# Side-chain replacements in a nanobody against a four helix bundle protein

The target was a four helix bundle protein from Sphingobacteriaceae.

Target sequence: MSRLKADENPIVLKTFSFAVNAAKYCQVLQKSKDFPLANQLFKSSTSIGANVREAQNAESKADFIHKFKIAIKEVDETEYWLALCKELHNHSELPALNEQLIEIQKIINKIISTSKKA

Starting nanobody, numbered sequentially along the chain: EVQLQASGGGFVQPGGSLRLSCAASGATSGIKMLGWFRQAPGKEREFVSAINRRDSSRHYYADSVKGRFTISRDNSKNTVYLQMNSLRAEDTATYYCAWHKGGASGSGKIYWGQGTQVTVSS

This is the structural model for those sequences.
Amino acid sequence: MSRLKADENPIVLKTFSFAVNAAKYCQVLQKSKDFPLANQLFKSSTSIGANVREAQNAESKADFIHKFKIAIKEVDETEYWLALCKELHNHSELPALNEQLIEIQKIINKIISTSKKA
Amino acid sequence: EVQLQASGGGFVQPGGSLRLSCAASGATSGIKMLGWFRQAPGKEREFVSAINRRDSSRHYYADSVKGRFTISRDNSKNTVYLQMNSLRAEDTATYYCAWHKGGASGSGKIYWGQGTQVTVSS
């Protein structure tokens, strides 16, 4: 059975790192008693990496692109929840999370663009 | 650059209904999410509801309002609505609309309206 090379794929690693850091920040939100934002941020931030990992098992180029398009929608949603966290809490963790998300957004957009041209 | 005007607040008895509106003017390209927040005296501003501008099936509610409030929008009028049913005293607050413009650096920007007062009392 062939192994996926996802363990060395930069986008797989970066989205996993983001999910861990976002989940840790969700605990900060819970301590601030903002359970609505914590719940929404947790779901959207972890869904990015889940869809990226599903793309590694894609059955076709079209399926691969589709999974990454789902991931980019979760990036857009996560951007919203982080913007709210900044407005309502302005926690010190937020700049680093935003920087990670911006990098992920750029990589996913490039993957989609490159895959369409190939 | 984006200016938001919220309206529709008022005084209502418990169990009553109100419909809030928030219209945007200015450069609305790049706006991704439309939302409602509220702030009662002495409390922090809290999330109430949001809806995706381009996909109305992506909508969100705080647990405290789920089942009683319905968010909707009319993109042709650059307007978001909040239908508030079965109002309770604890819904008394200033309600603010907030529109999110995605950003090139960071998480983007939230534009806030002036707010409209909702008072639920017998």
């Amino acid at each position: 059975m062939s192994r996926l090379k996802a363990d060395e794929n930069p986008i797989v690693l970066k989205t996993f790192s983001f999910a861990v850091n976002a989940a840790k920040y969700c605990q900060v939100l819970q301590k601030s008693k903002d359970f609505p934002l914590a719940n929404q941020l947790f779901k959207s931030s972890t869904s990015i990496g889940a869809n990226v990992r599903e793309a590694q098992n894609a059955e076709s180029k079209a399926d691969f692109i589709h999974k990454f398009k789902i991931a980019i929608k979760e990036v857009d949603e996560t951007e919203y929840w982080l913007a709210l966290c900044k407005e309502l809490h302005n926690h010190s963790e937020l700049p680093a999370l935003n920087e990670q998300l911006i990098e992920i957004q750029k990589i996913i957009n490039k993957i989609i663009s490159t895959s369409k041209k190939a | 650059e984006v200016q938001l005007q919220a309206s529709g607040g008022g005084f209502v008895q418990p169990g009553g209904s109100l419909r809030l509106s928030c219209a945007a003017s200015g450069a609305t390209s790049g706006i991704k999410m439309l939302g409602w927040f509220r702030q009662a005296p002495g409390k922090e501003r809290e999330f109430v509801s949001a809806i995706n501008r381009r996909d109305s099936s992506r909508h969100y509610y705080a647990d405290s309002v789920k089942g009683r409030f319905t968010i909707s929008r009319d993109n042709s009028k650059n307007t978001v609505y909040l239908q508030m049913n079965s109002l309770r005293a604890e819904d008394t607050a200033t309600y603010y609309c907030a529109w999110h413009k995605g950003g090139a650096s960071g998480s983007g920007k939230i534009y806030w309206g002036q707010g409209t007062q909702v008072t639920v009392s017998s």

All structures and effects on binding described here came from computer prediction, not from laboratory measurement.

1. The first mutant combined Gly102Thr/Ser105Asn in the binder's CDR3 loop, where Gly102 grazed target Glu79 and Ser105 grazed target Ile102. Carrying both, the binder was predicted to attach less firmly. The new residues made the same faint contacts, while binder Lys32 lost its salt bridge to target Glu79 and binder Ser107 stopped resting on target Leu82 and Ala83. The loop may have shifted. The starting design remained the reference, the best so far.

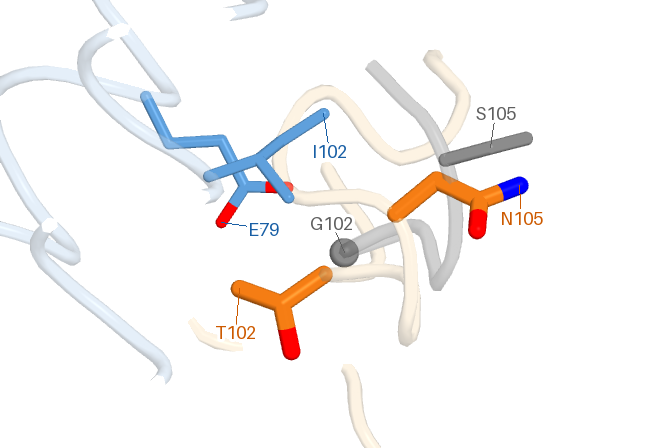
Gly102Thr/Ser105Asn beside target Glu79 and Ile102, with old side chains in gray, new ones in orange and target residues in blue. Dashes in these pictures mark polar contacts in a single prediction; some don't hold up in repeat predictions, and the text doesn't count them.

2. His100Tyr changed a CDR3 residue lying against target Glu79 and Tyr80. The takeaway was that predicted binding held steady. Tyrosine added a hydrogen bond to Glu79 and reached target Ala83, but binder Gly103 lost its backbone hydrogen bond to Glu79 and binder Ser107 lost its packing. Gains and losses apparently cancelled, and the replacement was not kept.

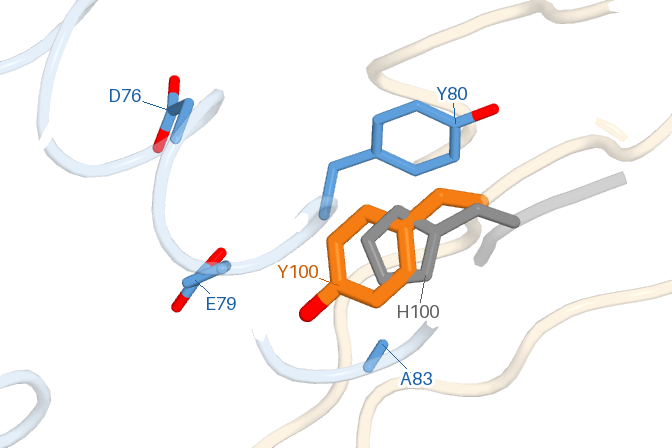
His100Tyr with target Asp76, Glu79, Tyr80 and Ala83.

3. His100Arg/Ser107Asp replaced that histidine along with the CDR3 serine touching target Leu82 and Ala83. Introducing the pair sharply lowered predicted affinity. The binder could no longer be placed reliably on the target, leaving no contacts to interpret. Charged groups may have fitted poorly at these packing positions, although neither replacement could be blamed alone.

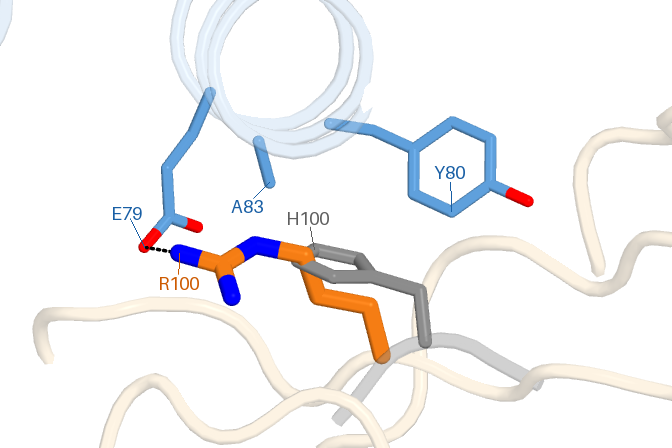
His100Arg with target Glu79, Tyr80 and Ala83.

4. Ile110Pro altered a CDR3 side chain nestled among target Tyr80, Ala83, Leu84 and Glu87. Under this replacement, computed affinity moved steeply downward. Proline only brushed the last three, and binder Ser107 lost its packing too. The compact ring probably could not cover this largely nonpolar patch, and it may also have distorted the backbone.

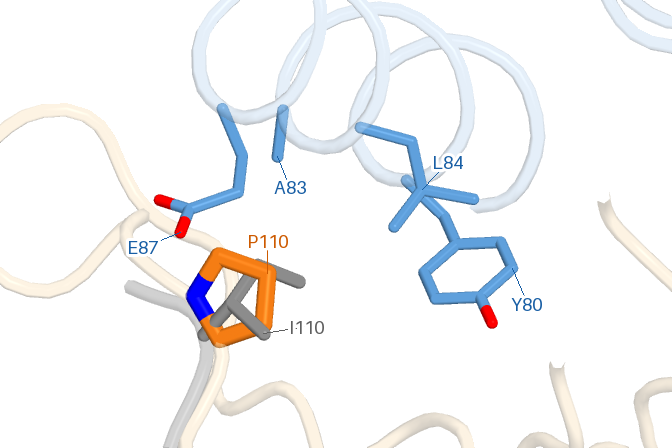
Ile110Pro with target Tyr80, Ala83, Leu84 and Glu87.

5. Gly106Pro/Ser107Asp changed CDR3 neighbors: the glycine skimmed target Glu79, Asn98 and Ile102, and the serine rested on target Leu82 and Ala83. Per the model, binding fell relative to the reference. Asp107 formed a salt bridge with target Lys86, but the serine's packing was gone, and binder Trp112 no longer packed against target Glu87. An added charge pair seemingly could not offset lost packing or a stiffer loop.

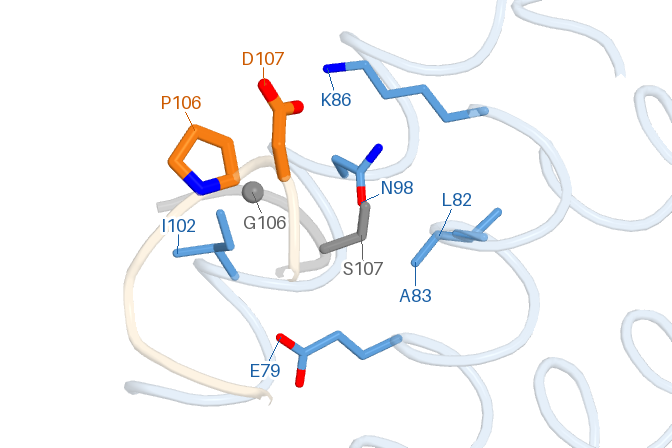
Gly106Pro/Ser107Asp with target Glu79, Leu82, Ala83, Lys86, Asn98 and Ile102.

6. Met33Tyr replaced a CDR1 residue that leaned on target Tyr80. For this binder, the replacement helped predicted binding. Tyr33 kept that contact and also lay against target Glu77, suggesting that a broad aromatic ring covered this part of the helix better than flexible methionine. This mutant became the reference.

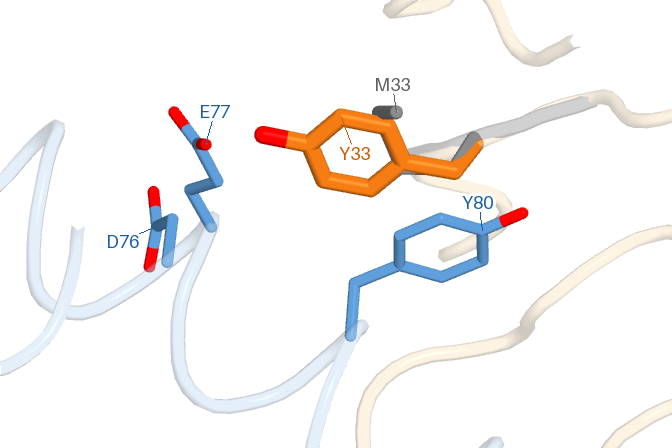
Met33Tyr with target Asp76, Glu77 and Tyr80.

7. His100Met/Ile110Lys exchanged the CDR3 histidine on target Glu79 and Tyr80 and the isoleucine on target Ala83, Leu84 and Glu87. Carrying both replacements, the binder was expected to attach far less firmly. Met100 traded Glu79 for Ala83, and Lys110 lost Leu84. Salt bridges also disappeared, from binder Lys32 to target Glu79 and from binder Arg58 to target Glu74 and Glu77. A charge beside nonpolar Leu84 was a plausible cause, though it was not tested alone.

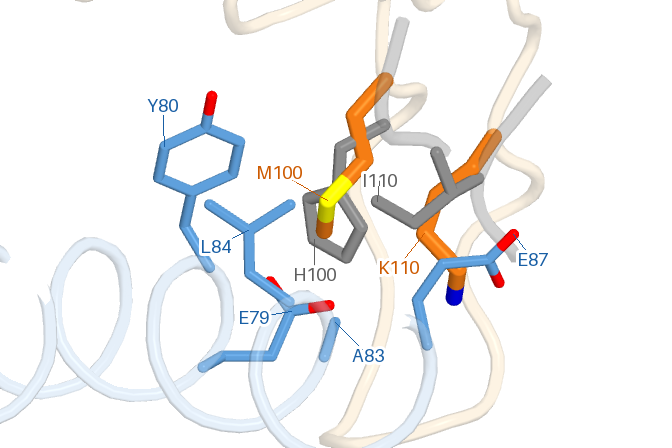
His100Met/Ile110Lys with target Glu79, Tyr80, Ala83, Leu84 and Glu87.

8. Ser57Thr modified a CDR2 residue with no lasting target contact. The takeaway here was that computed binding stayed about level. Threonine also remained clear of the target, so its extra methyl group presumably had nothing to engage. The reference was unchanged.

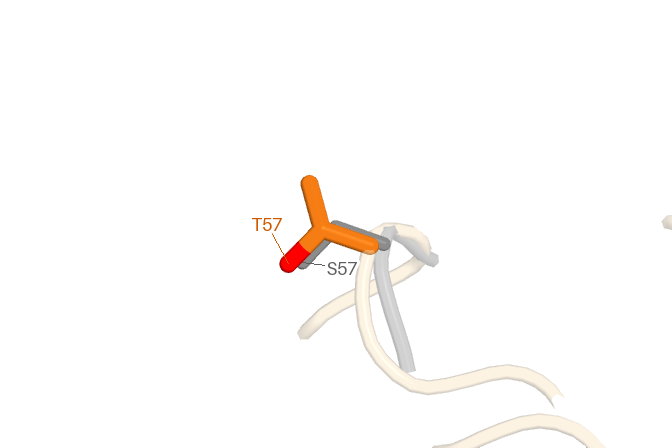
Ser57Thr, with no target residue near enough to be drawn.

9. Tyr33Gly removed the CDR1 ring that covered target Glu77 and Tyr80. Introducing glycine greatly lowered predicted affinity. No dependable bound structure emerged, so the cause could only be inferred: losing the side chain probably left a gap over Tyr80 and loosened the loop.

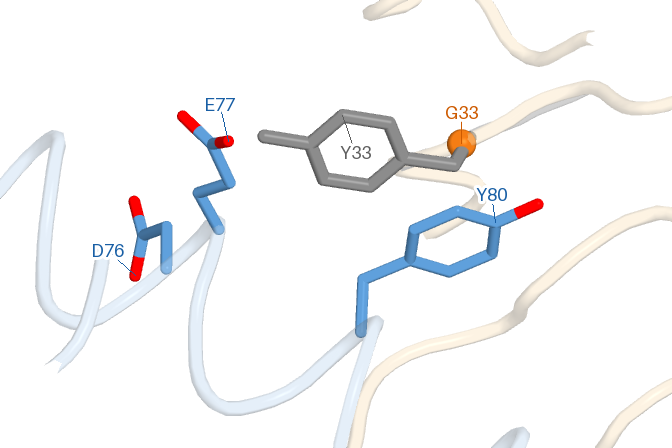
Tyr33Gly with target Asp76, Glu77 and Tyr80.

10. Tyr33Met/Arg53Trp returned the same ring to methionine and replaced a CDR2 arginine that had no stable target contact. Under this pair, modelled affinity moved far downward. Met33 retained target Tyr80 but lost Glu77, and Trp53 found no steady partner. Giving up tyrosine likely explained part of the drop, but the contacts did not reveal any further cost from tryptophan.

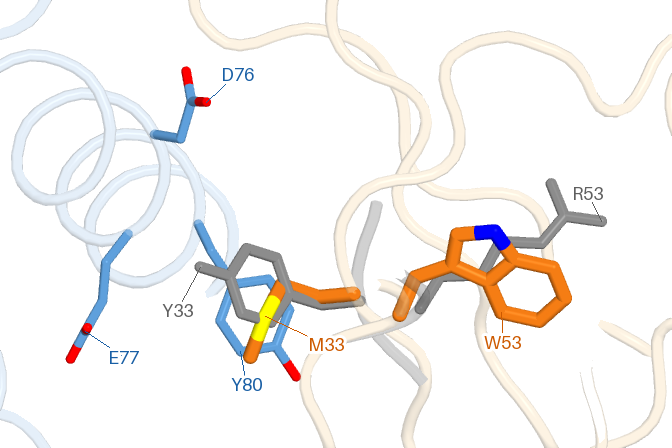
Tyr33Met/Arg53Trp with target Asp76, Glu77 and Tyr80.

11. Gly103Ser/Gly106Ser added small side chains to CDR3, where Gly103 hydrogen-bonded through its backbone to target Glu79 and Gly106 grazed target Glu79 and Ile102. Per the model, binding moved neither up nor down appreciably. Both serines preserved those contacts, and binder Ser107 regained target Leu82. Serine was apparently tolerated because the hydrogen bond needed only backbone atoms. The reference kept its glycines.

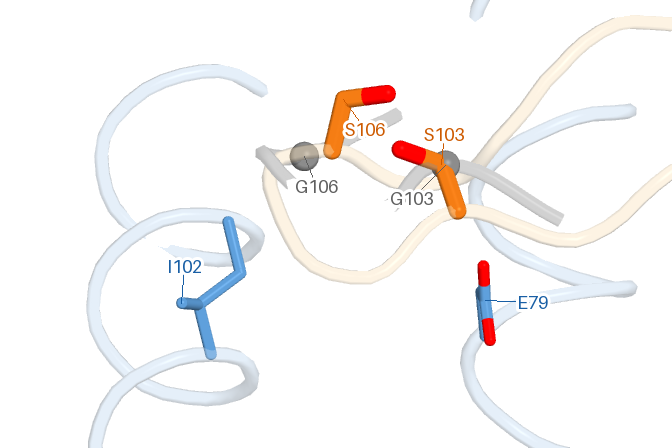
Gly103Ser/Gly106Ser with target Glu79 and Ile102.

12. Lys32Tyr replaced the CDR1 lysine that formed salt bridges with target Asp76 and Glu79. For this binder, the change hindered predicted binding. Tyrosine lay against Asp76 but, being neutral, could reproduce neither bridge. This acidic spot seemed to favor a positive charge over aromatic surface.

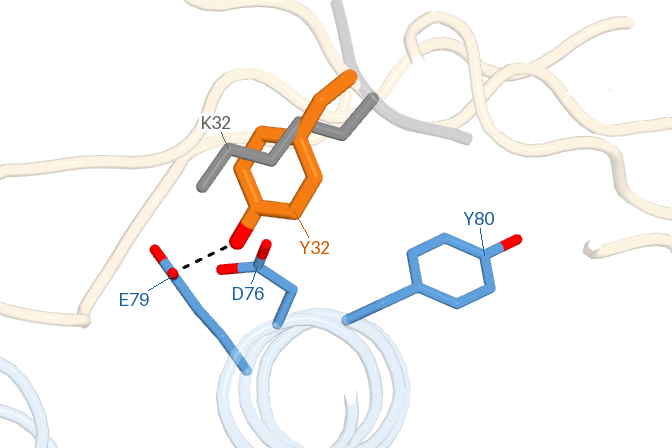
Lys32Tyr with target Asp76, Glu79 and Tyr80.

13. Tyr33Val put a short, branched side chain in place of the CDR1 ring on target Glu77 and Tyr80. Carrying valine, the binder was predicted to attach much less firmly. Val33 reached only Tyr80. New contacts elsewhere, including a salt bridge from binder Asp55 to target Lys73, did not compensate. Together with glycine and methionine, this suggested that position 33 needed size and breadth beyond simple hydrophobicity.

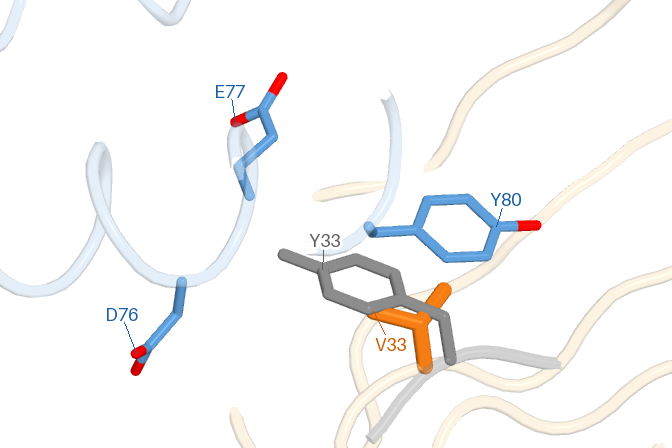
Tyr33Val with target Asp76, Glu77 and Tyr80.

14. Ala50Leu/Ser107Gln enlarged a CDR2 alanine sitting against target Tyr80 and a CDR3 serine that now only skimmed target Glu79, Ala83, Lys86 and Asn98. The takeaway was that predicted binding deteriorated severely. The model found no convincing way to dock the binder. Leucine may have crowded Tyr80, but its effect could not be separated from that of glutamine.

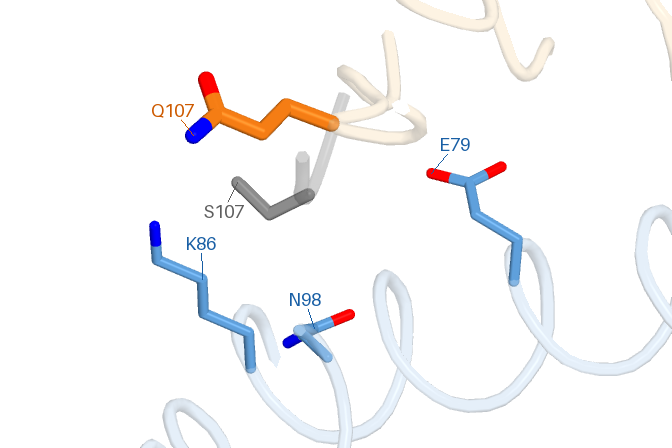
Ser107Gln with target Glu79, Lys86 and Asn98.

15. Gly103Leu changed the CDR3 glycine whose backbone bonded to target Glu79. Introducing leucine lowered computed affinity. The hydrogen bond survived, and the side chain added packing against target Glu79 and Ile102, so the contacts did not explain the decline. Since serine had been tolerated here in a paired replacement, greater bulk may have strained the loop.

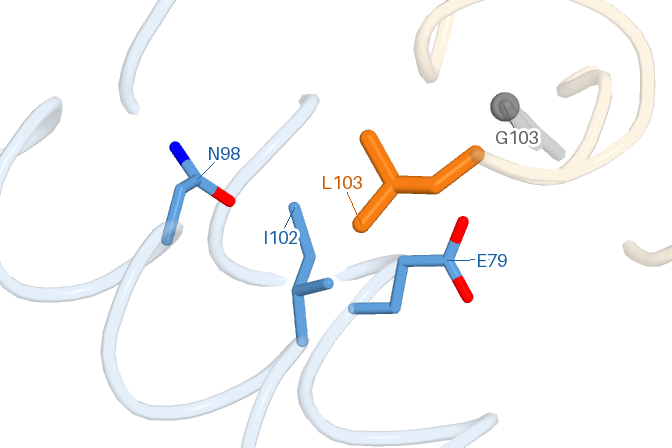
Gly103Leu with target Glu79, Asn98 and Ile102.

16. Ala104Leu/Gly106Arg altered a CDR3 alanine without a steady target contact and the glycine that brushed target Glu79 and Ile102. Under these replacements, predicted affinity moved upward. Leu104 made a backbone hydrogen bond to Glu79 and settled against target Glu79, Leu101, Ile102 and Gln105, while Arg106 had no consistent partner. Covering that partly nonpolar patch was a plausible reason, although neither replacement was tested alone. Both entered the reference.

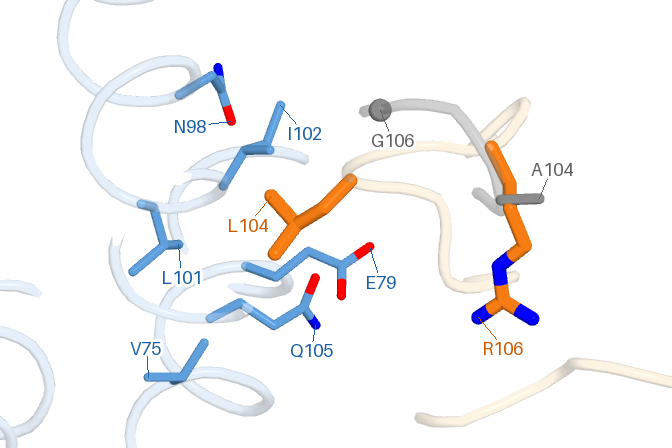
Ala104Leu/Gly106Arg, with the old binder laid onto the new pose, beside target Val75, Glu79, Asn98, Leu101, Ile102 and Gln105.

17. His100Tyr again replaced the CDR3 histidine lying on target Glu79 and Tyr80. Per the model, binding rose relative to the reference. As in mutant 2, tyrosine added a hydrogen bond to Glu79 and packing against target Ala83. Binder Phe47 also gained target Leu37, while binder Tyr33 lost its packing on target Glu77. The intervening replacements may have let the loop accommodate tyrosine at less cost, and this mutant became the reference.

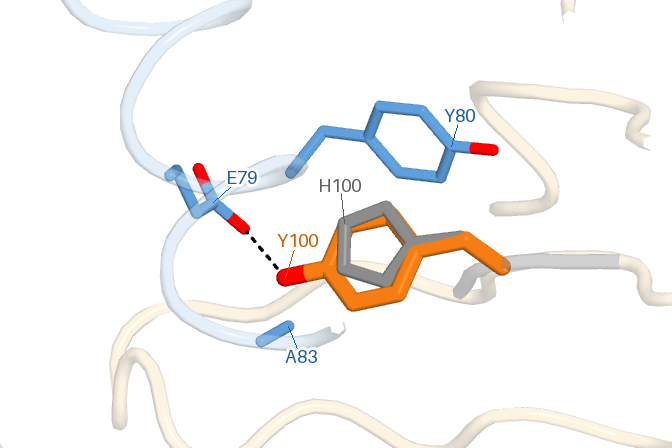
His100Tyr with target Glu79, Tyr80 and Ala83.

The best design overall carried Met33Tyr/His100Tyr/Ala104Leu/Gly106Arg. It was predicted to bind far better than the starting nanobody, with a confidently modelled interface.

Final sequence: EVQLQASGGGFVQPGGSLRLSCAASGATSGIKYLGWFRQAPGKEREFVSAINRRDSSRHYYADSVKGRFTISRDNSKNTVYLQMNSLRAEDTATYYCAWYKGGLSRSGKIYWGQGTQVTVSS

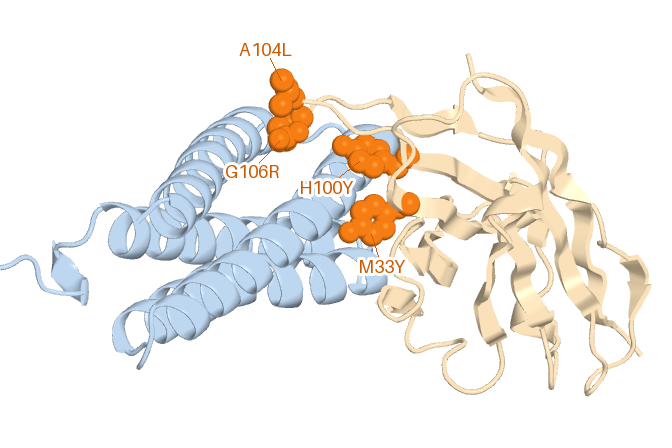
The whole final complex, with the target in pale blue, the binder in pale orange and side chains that differ from the start as orange spheres.

Against this target, the predictions favored a binder that surrounded target Tyr80 with tyrosines at positions 33 and 100, beside a small Ala50. In the final model, those tyrosines also hydrogen-bonded to target Asp76 and Glu79, respectively. Positive side chains matched the acidic helix surface: binder Lys32 paired with target Asp76 and Glu79, and binder Arg58 with target Glu74 and Glu77.

Nonpolar binder Ile110 covered target Leu84 and Glu87. The framework aromatics Phe37, Phe47, Tyr60 and Trp112 extended the interface, though none was varied. Binder Leu104 and Arg106 were favored as a pair near target Ile102. Their separate roles remained uncertain, since the final model counted Arg106, rather than Leu104, among its main contacts.

The predictions argued against shrinking binder residue 33, trading the charge at 32 for a ring, or placing proline at 110 or leucine at 103. Charges at 100, 107 or 110 and leucine at 50 also fared poorly, but were tried only in combinations. Extra contacts alone did not ensure better predicted binding, and a replacement that was neutral in one design proved worth retesting in another.